Side-chain recognition in a minibinder against a Clostridiales protein

The target is the copper amine oxidase-like N-terminal domain-containing protein from Clostridiales bacterium.

Target sequence: MFNEGYALMIAHNNGETAVGLVKLPENIEKYQAGRLIRVFIDGKLLDFTDTDPIIENSRTLVPMRAVFEALGAEITWDQESMTVHGKKGETTVSLKIDDNTGYINNIPVKLDTPAKIKNSRTIVPIRFIAESFNADVEWDSSTQAVIITTK

Starting minibinder sequence: MDVEKVLQIFKKFLSENKEKLKELVKNEKDEEIEKLQNEIAEELKKVVGEEEGERFAKIFIESLVLTFKLEFVMKRKGKNFQYFSVTPLQ

Predicted complex (target, then binder):
Amino acid sequence: MFNEGYALMIAHNNGETAVGLVKLPENIEKYQAGRLIRVFIDGKLLDFTDTDPIIENSRTLVPMRAVFEALGAEITWDQESMTVHGKKGETTVSLKIDDNTGYINNIPVKLDTPAKIKNSRTIVPIRFIAESFNADVEWDSSTQAVIITTK
Amino acid sequence: MDVEKVLQIFKKFLSENKEKLKELVKNEKDEEIEKLQNEIAEELKKVVGEEEGERFAKIFIESLVLTFKLEFVMKRKGKNFQYFSVTPLQ
Repeated sequence: MFNEGYALMIAHNNGETAVGLVKLPENIEKYQAGRLIRVFIDGKLLDFTDTDPIIENSRTLVPMRAVFEALGAEITWDQESMTVHGKKGETTVSLKIDDNTGYINNIPVKLDTPAKIKNSRTIVPIRFIAESFNADVEWDSSTQAVIITTK
Repeated sequence: MDVEKVLQIFKKFLSENKEKLKELVKNEKDEEIEKLQNEIAEELKKVVGEEEGERFAKIFIESLVLTFKLEFVMKRKGKNFQYFSVTPLQ
């Protein structure tokens, strides 16, 4: 049965900006209702299906797997040690849940807040992502956007 | 909802205010951005009513502000920027 809803479309390319309206299917409410914080990698919005980014202890925490995989890293989970491992090329990372110390190439890095599990996903401080991949990470408070730029 | 009239209001605003809004975003003139948001809200209210007009205006302006902020960040980093977003008006 039809339920009417519309979305604003914005397309922007080479300084040209266009707007449109599109009719939405009934089940798209999940896409917008659960999002307080958006994450962009090189201008592309990431889709978070299980858990959204949050702010905790004045730090932005993001779903690690979704962001790391979008940056080209492989992620594995070790249930016995409660540790997530990541690898991209020569770079390795590891994080133990509820531990204030993460590791990049086996070198300890202090986390501003511990890695946590939320909705069966590991969430980590945004700064750890920047340090893991030598990426620029910016937070824009006016639009609540995490803007990640690769090299 | 009168989709065609709403779309024409968005298109007219963009054609008339794009460069002004980009400059306001670049210079972080939040109060002037809010003034523009209120102006388009008044136009939208004529077509969709008070509550919807306020909501549509907010979504539209915030989406444009984000678009221009992303463009500025990407240009500063020397990267090409293409952006496509879909934001429900509900």

All structures and binding changes described here are computed predictions, not laboratory measurements.

Design 1. The binder receives K69Y and T87M. K69, in helix 3, forms a salt bridge with target D140 and a hydrogen bond to target S142, while T87, in the binder's strand, pairs its backbone with target L8. Against the starting sequence, the mutations are predicted to give a poorer binder, and neither is kept. The complex cannot be modelled reliably, so no contacts show which mutation is responsible.

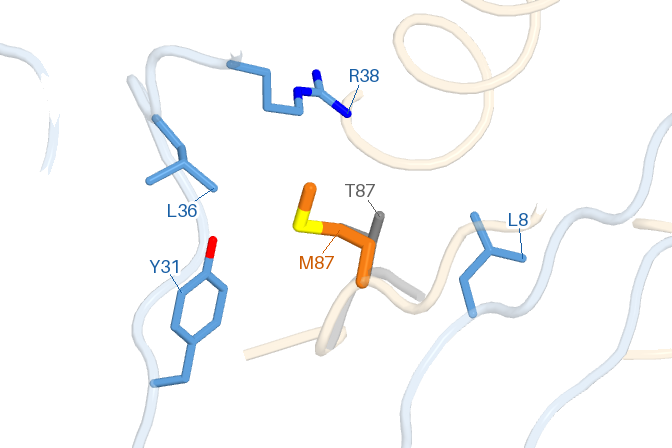
T87M near target L8, Y31, L36 and R38, with the old side chain gray, the new one orange and target residues blue. Only one of the repeated predictions is pictured each time, with dashes for its possible hydrogen bonds; some don't hold up in repeat predictions, and the text doesn't count them.

Design 2. N80A changes a binder loop residue that has no stable contact with the target. The predicted verdict is a gain, and this design becomes the parent sequence, the one on which further mutations are made. Alanine makes no stable contact either, so the contacts do not explain the improvement.

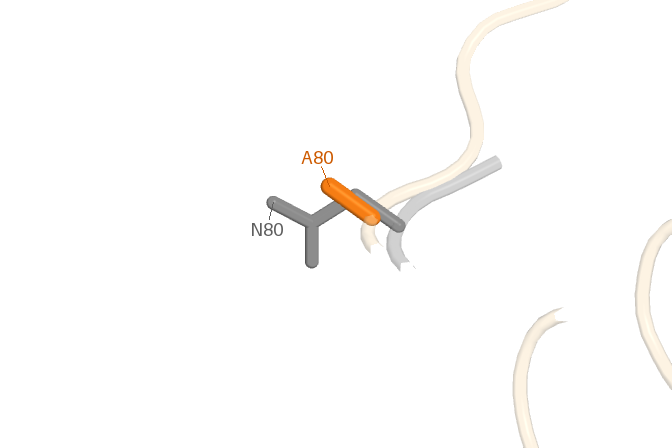
N80A, with no target residue near enough to be drawn.

Design 3. L14M replaces a helix 1 leucine that lies against target T17, A18 and V19. Predicted affinity is about flat, and the parent sequence stands. Methionine still reaches target T17 and V19 but not A18, and some packing elsewhere lapses. One medium-sized nonpolar side chain apparently serves as well as the other.

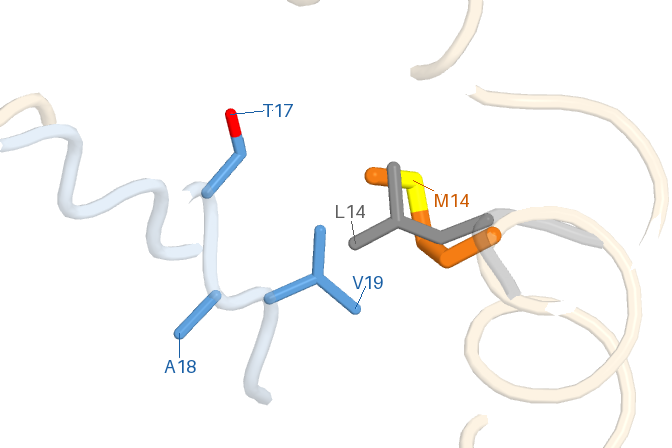
L14M beside target T17, A18 and V19.

Design 4. E62R reverses the charge of a helix 3 residue that only grazes target S142 and T143. The design is expected to bind about as tightly as the parent sequence and is not retained. Arginine donates a hydrogen bond to the backbone of target S142, while binder R76 loses its salt bridge with target E138. These changes may cancel, or both may matter little.

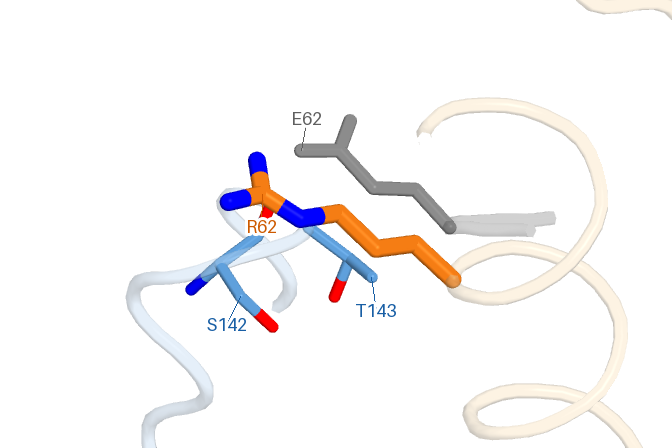
E62R beside target S142 and T143.

Design 5. L7Q puts an amide in helix 1, where leucine rests on target G20 and L21. The model suggests that affinity stays about where it was, so leucine remains. Glutamine preserves both contacts and adds a hydrogen bond to the backbone of target L21. That bond may only repay the cost of drawing the amide out of water.

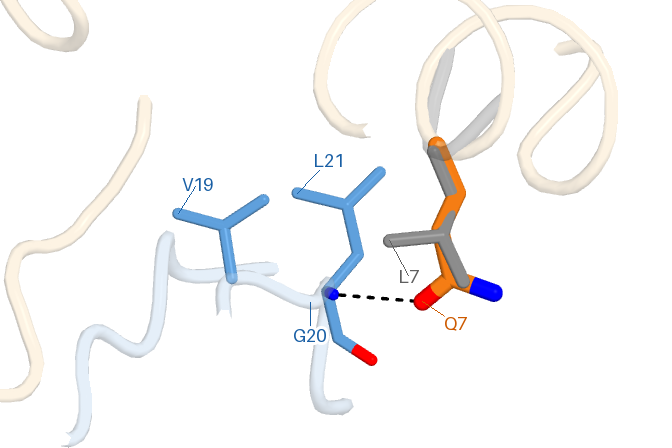
L7Q beside target V19, G20 and L21.

Design 6. R76H and K79R are made together. R76, in helix 3, pairs with target E138, and the loop residue K79 touches target D42 and hydrogen-bonds to target T150. The result is predicted to be a poorer binder than the parent sequence, and both mutations are dropped. H76 has no lasting target contact, whereas R79 forms a salt bridge with target D42 and hydrogen bonds with target T150. The lost ion pair at position 76 is a possible cause, but it also disappears in design 4 without evident cost.

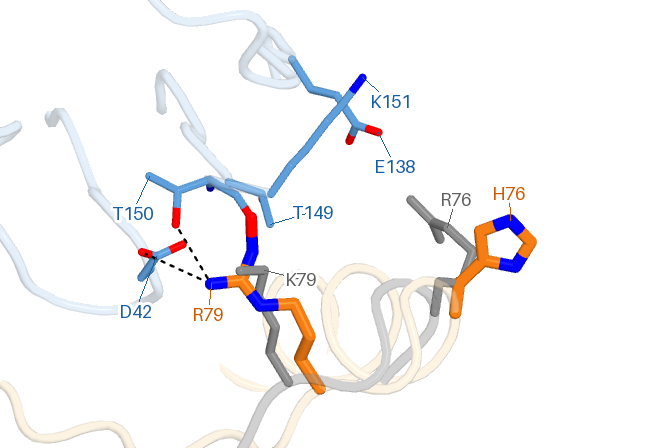
R76H and K79R among target D42, E138, T149, T150 and K151.

Design 7. D2E alters a binder loop residue with no settled target contact, and L70G removes a helix 3 side chain that lies on target F40 and I147. The computed verdict is a large loss, and the parent sequence is unchanged. No dependable binding arrangement emerges. L70G is the likelier cause, since glycine gives up hydrophobic contact and tends to destabilize helices, although it is not tested alone.

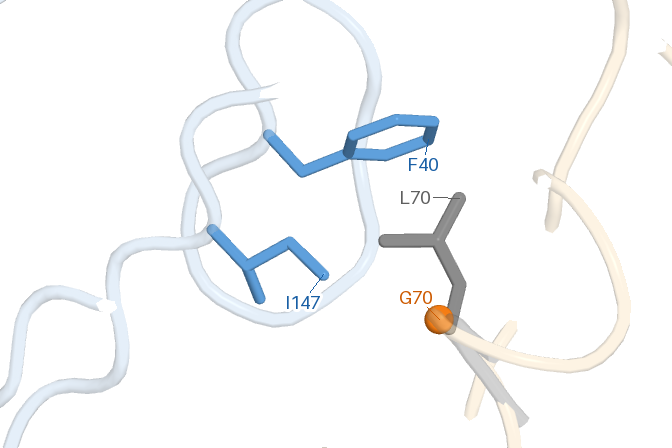
L70G beside target F40 and I147.

Design 8. K79L replaces the loop lysine that touches target D42 and hydrogen-bonds to target T150. Predicted affinity rises sharply, and K79L joins N80A in the parent sequence. Leucine gives up the hydrogen bond and fits against target D42, G43 and T149. Helix 3 contacts also shift, with binder M74 meeting target F40 and binder L70 meeting target T143. Despite the nearby aspartate, this site seems to prefer nonpolar packing to a positive charge, perhaps because leucine is easier to bury.

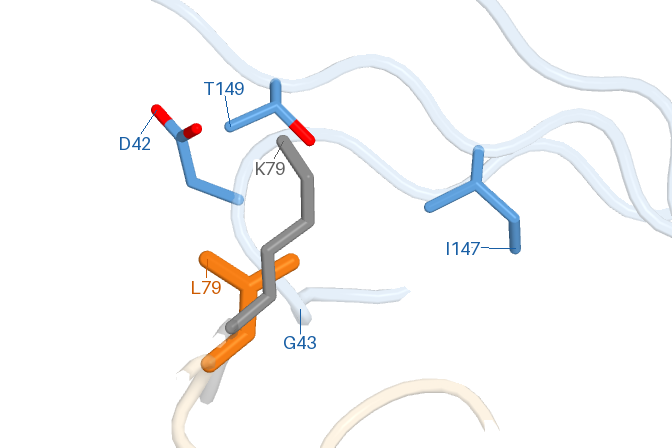
K79L near target D42, G43, I147 and T149, with the old binder superimposed on the new pose.

Design 9. A80S and F81K make the same loop more polar. A80 only brushes target D42 and G43, while F81 lies against target H12 and F40. The design is expected to bind far more loosely than the parent sequence and is discarded. S80 remains marginal. K81 keeps target H12 and gains a backbone hydrogen bond with target N14, but leaves target F40, and binder E71 loses its hydrogen bond to target H12. Placing a charge at a hydrophobic contact is the probable cost, though serine may contribute.

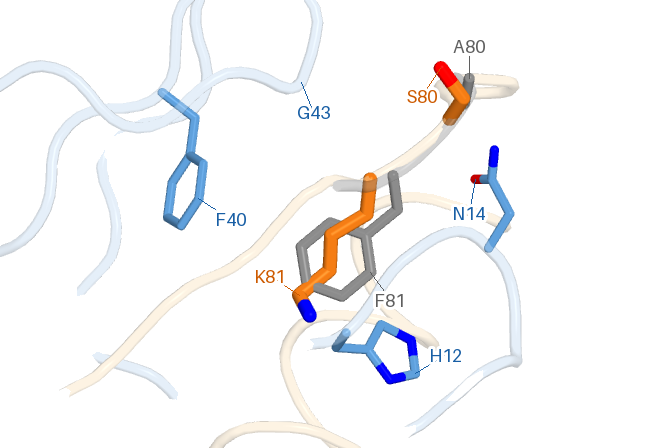
A80S and F81K near target H12, N14, F40 and G43.

Design 10. V73I enlarges a helix 3 residue that touches target I147, and F81L replaces the ring lying on target H12 and F40. The model suggests that affinity is higher than before, and both mutations enter the parent sequence. I73 now reaches target D140 as well as I147. L81 keeps both partners of the ring and adds a backbone hydrogen bond with target N14. K81 makes that bond too, so improved nonpolar fit is a more plausible explanation, but the credit cannot be divided between the mutations.

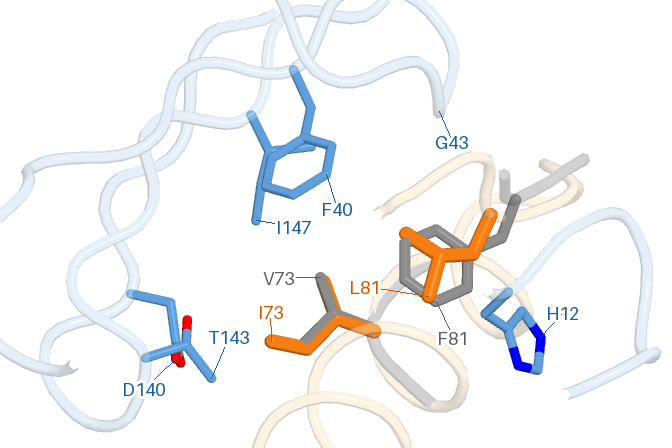
V73I and F81L among target H12, F40, G43, D140, T143 and I147.

Design 11. L70E introduces a charge where leucine contacts target F40 and T143, and A80N restores asparagine where alanine now touches target N14. Together they are predicted to give a much poorer binder, and the parent sequence stands. E70 retains its neighbors and forms a salt bridge with target R38. N80 hydrogen-bonds to target N13 and N14, while binder L81 loses its backbone bond to the latter. The new bonds probably fail to repay the burial of a carboxylate, and undoing N80A may add to the loss.

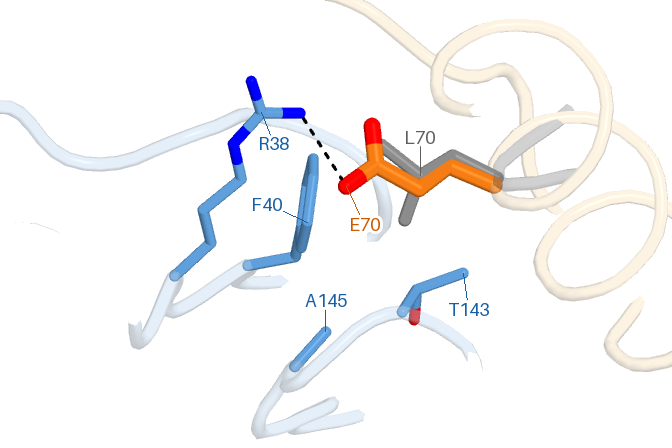
L70E beside target R38, F40, T143 and A145.

Design 12. M74L changes a helix 3 methionine that spans target F40, G43 and I147. The predicted verdict is a loss, so methionine stays. Of those target residues, leucine reaches only G43. The longer, unbranched methionine seems able to bridge a surface that leucine cannot, although both are hydrophobic.

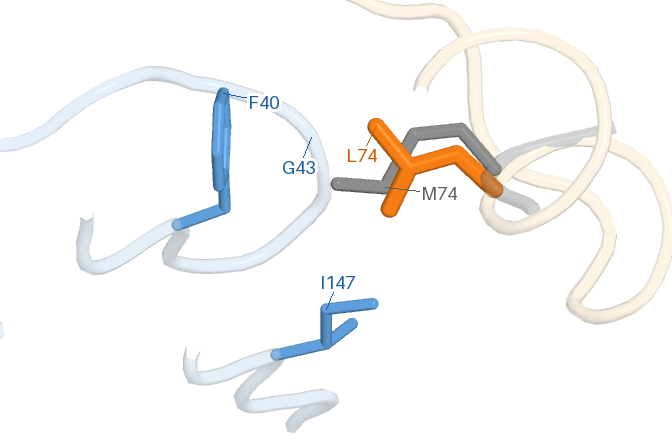
M74L beside target F40, G43 and I147.

Design 13. Q82E alters a strand residue that lies against target K44 and makes backbone hydrogen bonds with target G43 and L45. Computed affinity is essentially level, and glutamine is retained. Glutamate preserves these contacts and adds a salt bridge with target K44. Competition from water may leave that ion pair with little net value.

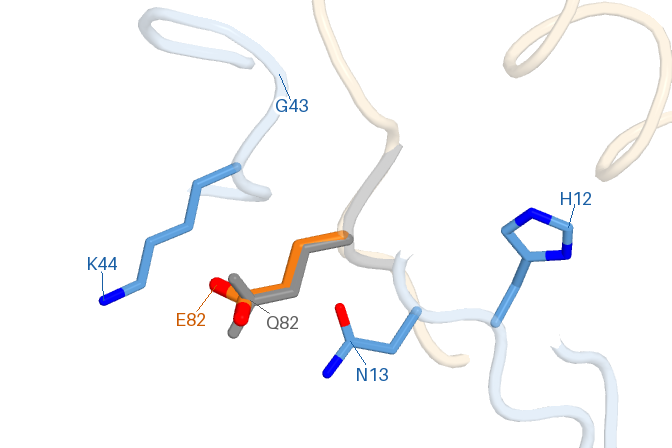
Q82E near target H12, N13, G43 and K44.

Design 14. S85N changes a strand residue whose backbone pairs with target I10. The design is expected to bind about as tightly as the parent sequence and is set aside. Asparagine maintains the pairing and hydrogen-bonds to target R38, but binder Y83 loses its own bond to that arginine. One partner appears simply to replace another.

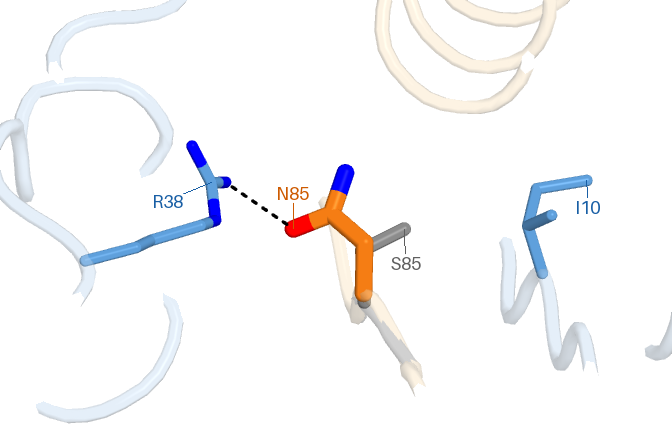
S85N beside target I10 and R38.

Design 15. K69S shortens a helix 3 lysine that, in this parent sequence, rests on target T143 and no longer pairs with target D140. The model suggests that affinity is little changed, and the mutation is not carried forward. Serine scarcely reaches target T143, which implies that the lysine contributes little in this setting.

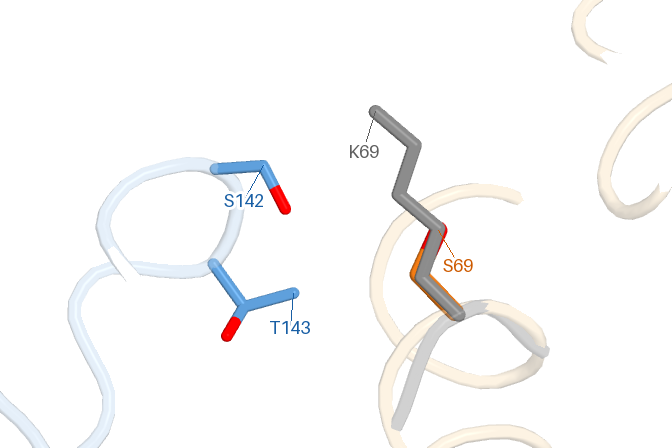
K69S beside target S142 and T143.

The best overall is design 10, which carries V73I, K79L, N80A and F81L. It is predicted to bind far better than the starting minibinder, and its interface is modelled with confidence.

Final sequence: MDVEKVLQIFKKFLSENKEKLKELVKNEKDEEIEKLQNEIAEELKKVVGEEEGERFAKIFIESLVLTFKLEFIMKRKGLALQYFSVTPLQ

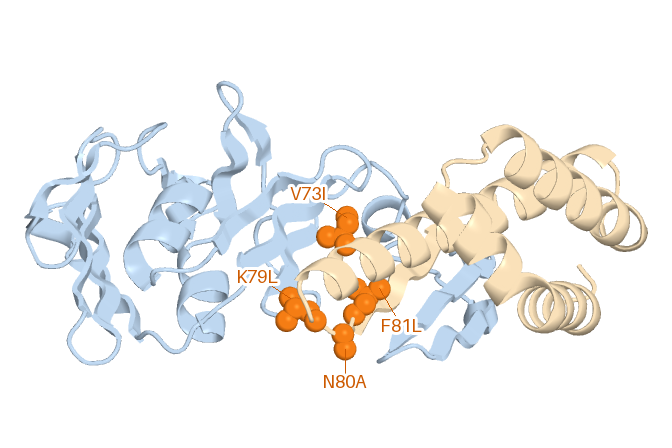
The whole final complex, with the target pale blue, the binder pale orange and the side chains that differ from the start as orange spheres.

The predictions favor a binder that combines strand pairing with nonpolar packing. Binder Y83, S85, T87 and L89 pair through their backbones with target H12, I10, L8 and Y6, respectively. Helix 1 covers the target from T17 to L21, where it tolerates glutamine at binder position 7 or methionine at 14.

The clearest preferences lie around target F40, G43 and I147. Here the predictions favor binder leucine at 79 and the reach of methionine at 74, each supported by a single mutation, as is alanine at 80. Leucine at 70, isoleucine at 73 and leucine at 81 are also favored, on the evidence of paired mutations. The predictions argue against leucine at 74 and, less directly, against glycine or glutamate at 70 and lysine at 81. Extra hydrogen bonds or salt bridges from binder positions 7, 62, 82 and 85 bring no clear predicted gain, so well-fitted nonpolar side chains in helix 3 and the following loop take priority.